Client: What is the target?

Consultant: It is a helix-turn-helix domain-containing protein from Blautia, possibly just one domain of it. The site is mostly helical, with adjoining loops.

Client: These are my sequences, the binder being an antibody Fv.

Target: MAKYKAQITEMDIEIIKKMAANDMNVTQTALGLNYHRNTVVYHLEKIERITGHNPYSFYGLVELISKFG

Starting binder: VH: EVKLEESGGGLVQAGGSMKLSCVASGFTFSKHAFNWVRQSPEKGLEWVAEIWNKRNNYATHYAESVKGRFSISRDDSRSTVYLQMNNLRAEDTGIYYCTRDSLDNPLTMDYWGQGTSVTVSS VL: DIVLTQSPASLAVSPGQRATISCRPSESVTEQGVNFLNWFQQKPGQPPKLLIYAGSNLESGVPARFTGSGSGTDFSLNIHPMEEDDIAMYFCQQSISTSYTFGGGTKLEIK

How do they meet?

Consultant: Numbering runs sequentially along each chain. The light chain covers target Y35, H36, N38 and T39, the heavy chain reaches V41, E45, K46 and E48, and both touch Y42. Every structure and binding effect here is a computational prediction, not a measurement. Each trial builds on the best design so far, the reference.

Client: With heavy A33→Y + light T98→D, does the binder hold on as well as before?

Consultant: Even better, by prediction, so this becomes the reference. Heavy Y33 hydrogen-bonds to target E45, where alanine had no steady contact. Light T98 only grazed target N38, while D98 lies against R37, which also gains a salt bridge from heavy E50. An acid plausibly suits that arginine, but neither swap can be credited alone.

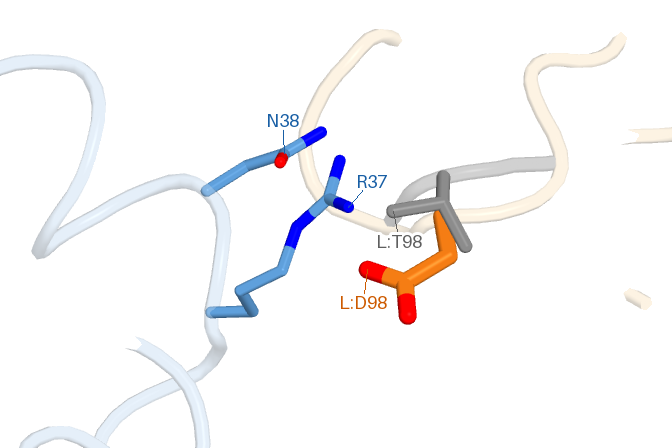
Light T98→D beside target R37 and N38, with the old side chain gray, the new one orange and the target's residues blue. Dashes in these pictures mark polar contacts in a single prediction; the discussion ignores those that don't recur across predictions.

Client: How would binding shift with light S60→A + light I96→N?

Consultant: It is predicted to weaken. Light position 60 has no steady contact either way. Light I96 rests against target H36, which asparagine only brushes, so lost nonpolar contact is a plausible, though unisolated, cause.

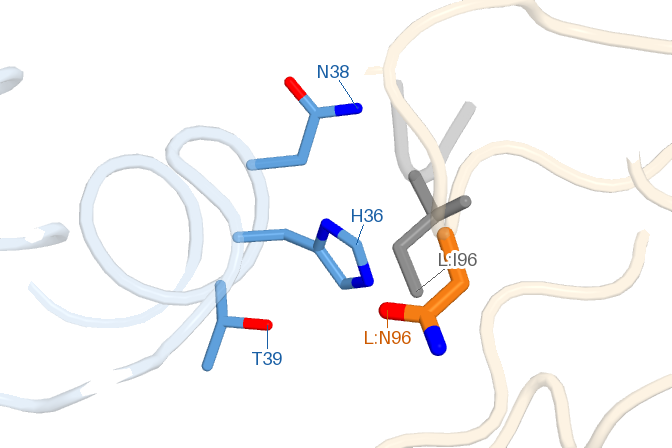
Light I96→N near target H36, N38 and T39.

Client: Does binding get worse or better with light Q32→A?

Consultant: Better, the prediction says, and this is the new reference. Alanine keeps glutamine's contacts with target M11 and Y35, so a small side chain may simply fit more easily.

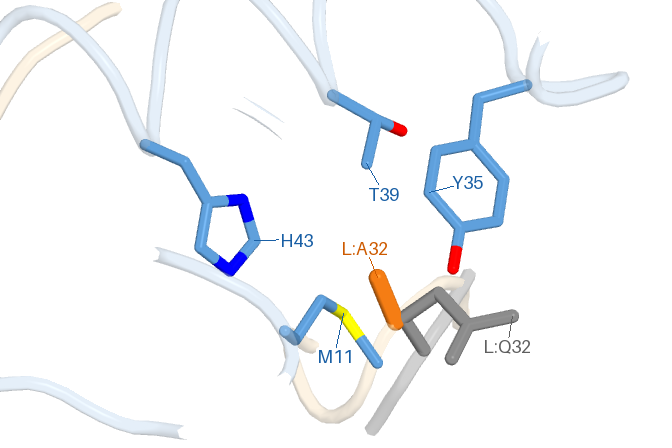
Light Q32→A near target M11, Y35, T39 and H43.

Client: Which way does light Y100→K move affinity?

Consultant: Neither way, as modelled, so the reference stays. In it, the tyrosine only skims target R37 and N38, and lysine skims N38, so little seems at stake.

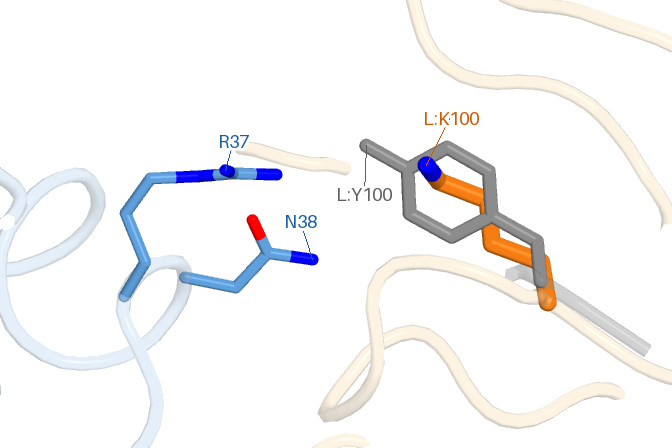
Light Y100→K near target R37 and N38.

Client: Is heavy W52→R worth synthesizing for tighter binding?

Consultant: Yes, predicted binding improves, and it becomes the reference. Tryptophan lay against target R37 and V41, whereas arginine hydrogen-bonds to N38, as light D98 now does too. These bonds apparently outweigh losing the salt bridge from heavy E50 to target R37.

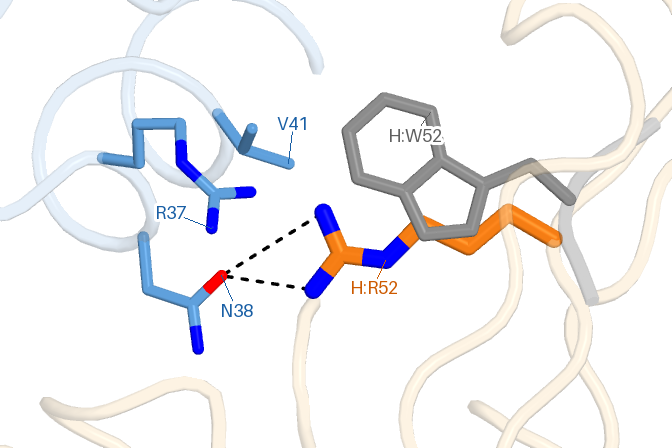
Heavy W52→R near target R37, N38 and V41.

Client: What does heavy N56→V do to the interface?

Consultant: Predicted binding holds level, so the swap is not kept. Asparagine hardly reaches target E45 and Y56. Valine settles against Y56, to no evident benefit.

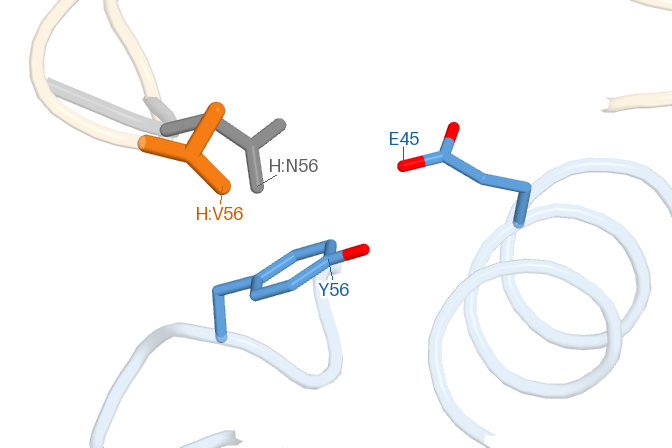
Heavy N56→V near target E45 and Y56.

Client: Does the heavy L107→E variant hold on as well as the reference?

Consultant: No, it is expected to hold less well. Both side chains touch target N38, so the contacts don't explain it. Burying a charge near target V41 and Y42 may be costly.

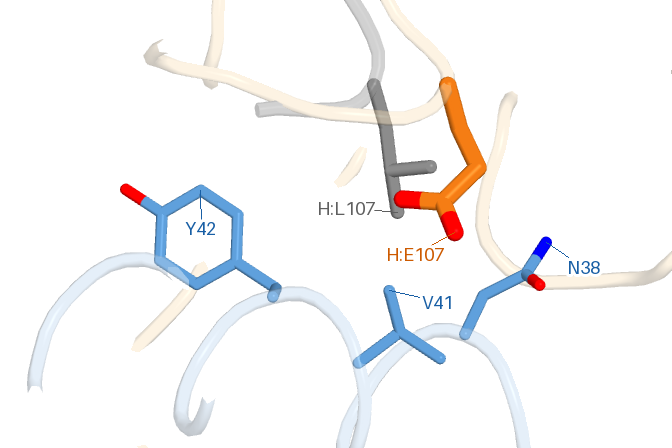
Heavy L107→E near target N38, V41 and Y42.

Client: How would binding shift with heavy D104→Q?

Consultant: No shift is predicted, and the reference stands. Aspartate barely reaches target K46 and R49. Glutamine leans on R49 and bonds to it through its own backbone, but this seems to be a peripheral contact.

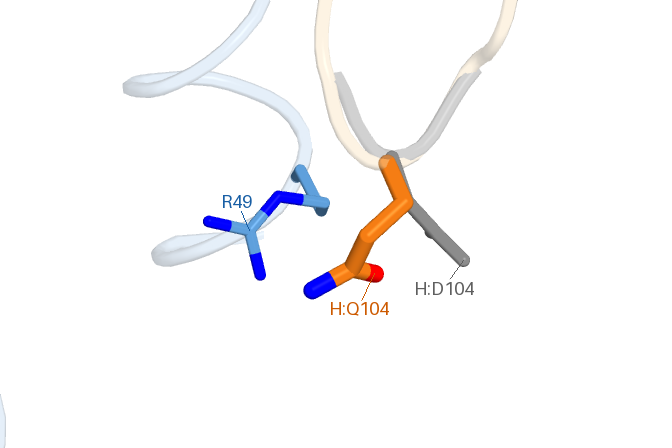
Heavy D104→Q beside target R49.

Client: Is binding worse or better with heavy R52→N + heavy P106→V?

Consultant: Worse, by prediction. Heavy position 52 loses its hydrogen bond to target N38, as does light D98. Valine keeps proline's contacts with target Y42 and E45 but loses K46. Either swap could be responsible.

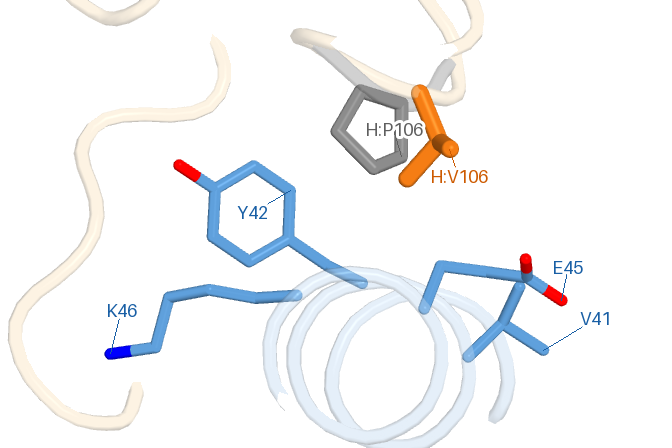
Heavy P106→V near target V41, Y42, E45 and K46.

Client: In which direction does light A32→L take affinity?

Consultant: Downward, as computed. Leucine keeps target M11 and Y35 and adds side contact with T39 and H43, but loses the backbone hydrogen bond that alanine makes to H43 in this reference. Since glutamine also trails alanine, space is probably tight.

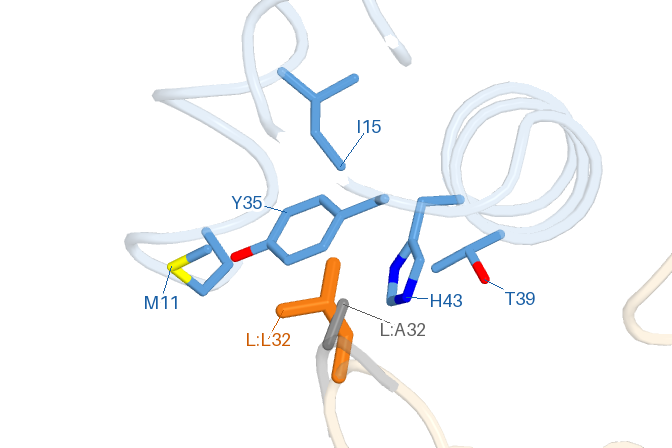
Light A32→L near target M11, I15, Y35, T39 and H43.

Client: Is heavy R55→L + heavy D104→E worth making for tighter binding?

Consultant: Probably not, as predicted binding is unchanged. Leucine gives up arginine's salt bridges to target E45 and E48, resting against E48, N54 and Y56 instead. Heavy E104 gains a salt bridge to target R49. The swaps may offset each other, or both may matter little.

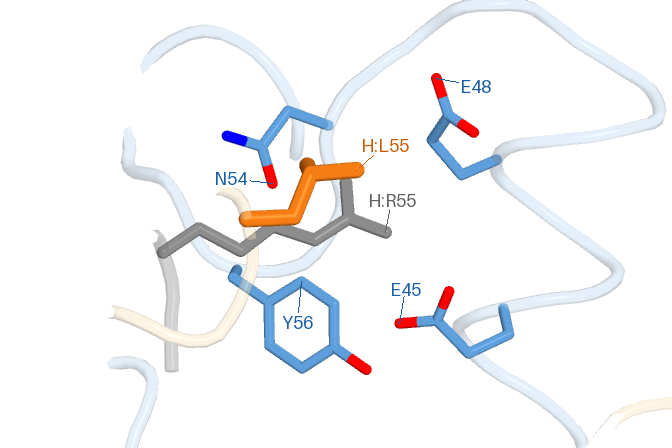
Heavy R55→L near target E45, E48, N54 and Y56.

Client: How does the interface fare with heavy R55→K?

Consultant: Binding is expected to hold, with no gain to keep. Lysine preserves the salt bridges to target E45 and E48 and the contact with Y56, so either base seems to serve.

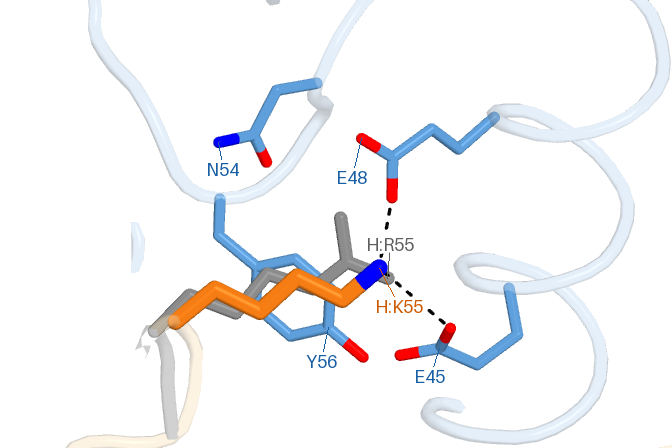
Heavy R55→K near target E45, E48, N54 and Y56.

Client: Does the light S95→A variant hold on as well?

Consultant: Just as well, in the prediction, so the reference remains. This position hydrogen-bonds to target N38 through its backbone, which alanine also does.

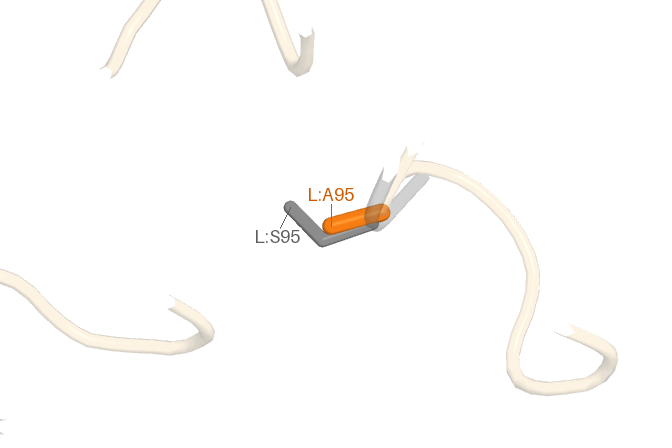
Light S95→A, with no target residue close enough to be drawn.

Client: How would binding shift with light F36→I?

Consultant: The prediction is for weaker binding. Phenylalanine spans target N38, T39 and Y42, while isoleucine loses N38. The broad ring probably covers this surface better than a branched chain.

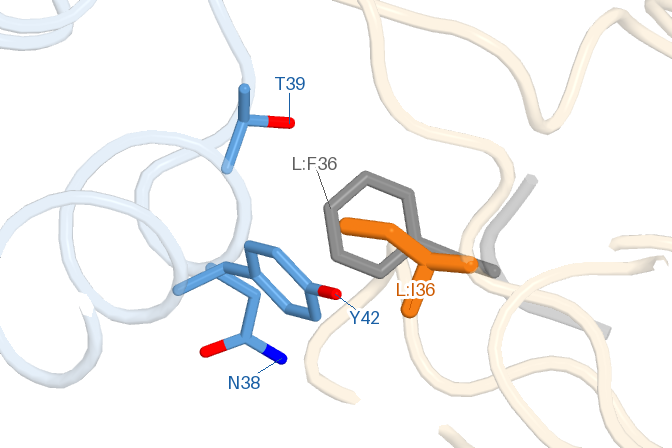
Light F36→I near target N38, T39 and Y42.

Client: Is binding worse or better with light E31→Y + light S97→L?

Consultant: Far worse, by prediction, and the variant cannot be placed reliably on the target, so its contacts are unknown. In the reference, light E31 hydrogen-bonds to target T39 and to both the backbone and side chain of H36, while the light S97 backbone bonds to target N38. Tyrosine may disrupt the glutamate's network, but this pair cannot show that.

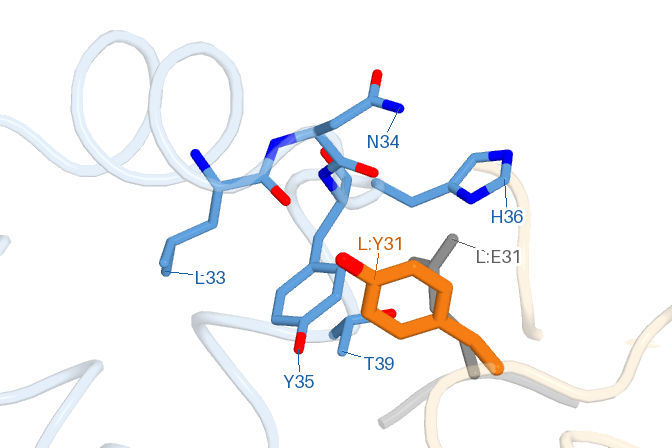
Light E31→Y, laid onto the earlier design's pose, near target L33, N34, Y35, H36 and T39.

Client: Which way does light E31→S move affinity?

Consultant: Sharply downward, as modelled. Serine keeps a hydrogen bond to target T39 but loses Y35 and H36, and light A32 loses its bond to target H43. Glutamate's reach and charged tip appear central here.

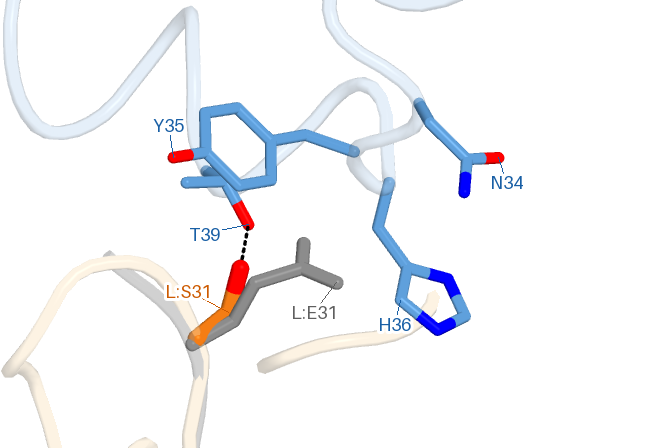
Light E31→S near target N34, Y35, H36 and T39.

Client: Is light V34→K worth synthesizing for tighter binding?

Consultant: No, it is predicted to bind worse. Lysine keeps valine's contact with target Y42 and adds a hydrogen bond to it, but the bond from light A32 to target H43 disappears. A long, charged side chain may unsettle this loop.

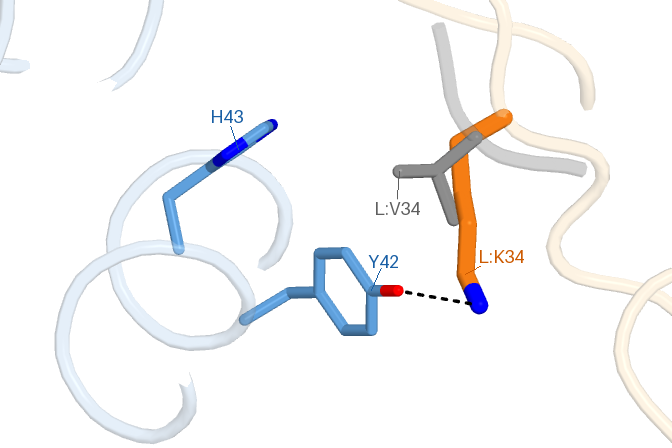
Light V34→K near target Y42 and H43.

Client: What does light S97→M do to the interface?

Consultant: Predicted binding holds steady, and the reference stays. The backbone bond to target N38 survives, so the side chain seems to matter little. That points to light E31→Y as the likelier cause in the earlier pair.

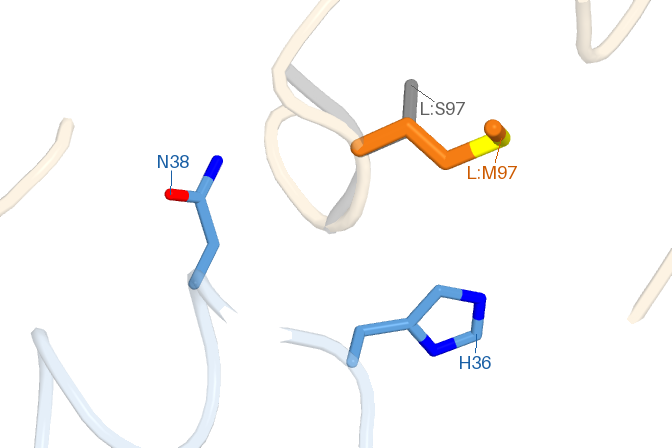
Light S97→M near target H36 and N38.

Client: Which design is best overall?

Consultant: The one carrying heavy A33→Y + heavy W52→R + light Q32→A + light T98→D. It is predicted to bind far better than the start, with moderate confidence in its interface.

Final binder: VH: EVKLEESGGGLVQAGGSMKLSCVASGFTFSKHYFNWVRQSPEKGLEWVAEIRNKRNNYATHYAESVKGRFSISRDDSRSTVYLQMNNLRAEDTGIYYCTRDSLDNPLTMDYWGQGTSVTVSS VL: DIVLTQSPASLAVSPGQRATISCRPSESVTEAGVNFLNWFQQKPGQPPKLLIYAGSNLESGVPARFTGSGSGTDFSLNIHPMEEDDIAMYFCQQSISDSYTFGGGTKLEIK

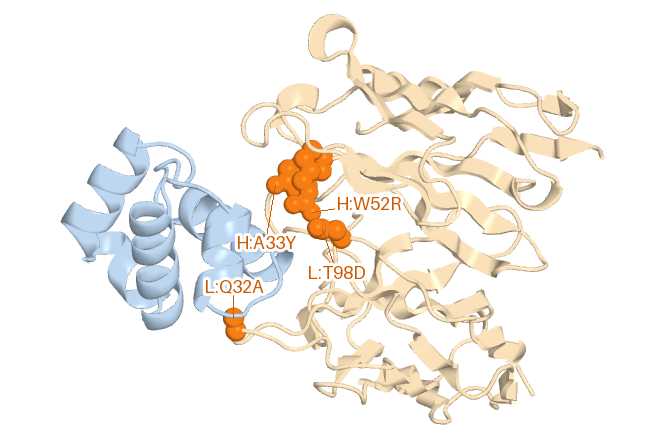
The whole final complex, with the target pale blue, the binder pale orange and side chains that differ from the start as orange spheres.

Client: What does this target want from a binder?

Consultant: The predictions most clearly favor glutamate at light 31, bonding to target H36 and T39. They also favor hydrogen bonds around target N38, from heavy R52, light D98 and the backbones of light 95 and 97. Around these, they prefer a small residue at light 32, an aromatic ring at light 36, and nonpolar side chains at light 34 and heavy 107.

Light D98, which pairs with target R37 in the final design, and heavy Y33, now against target V41, are supported only jointly. Light I96 and heavy P106 look worth keeping, though neither is changed alone. Heavy 55, 56 and 104 and light 95, 97 and 100 tolerate the swaps tried without predicted gain.

The predictions argue against shortening light 31, enlarging light 32, removing the ring at light 36, or placing lysine at light 34 or glutamate at heavy 107.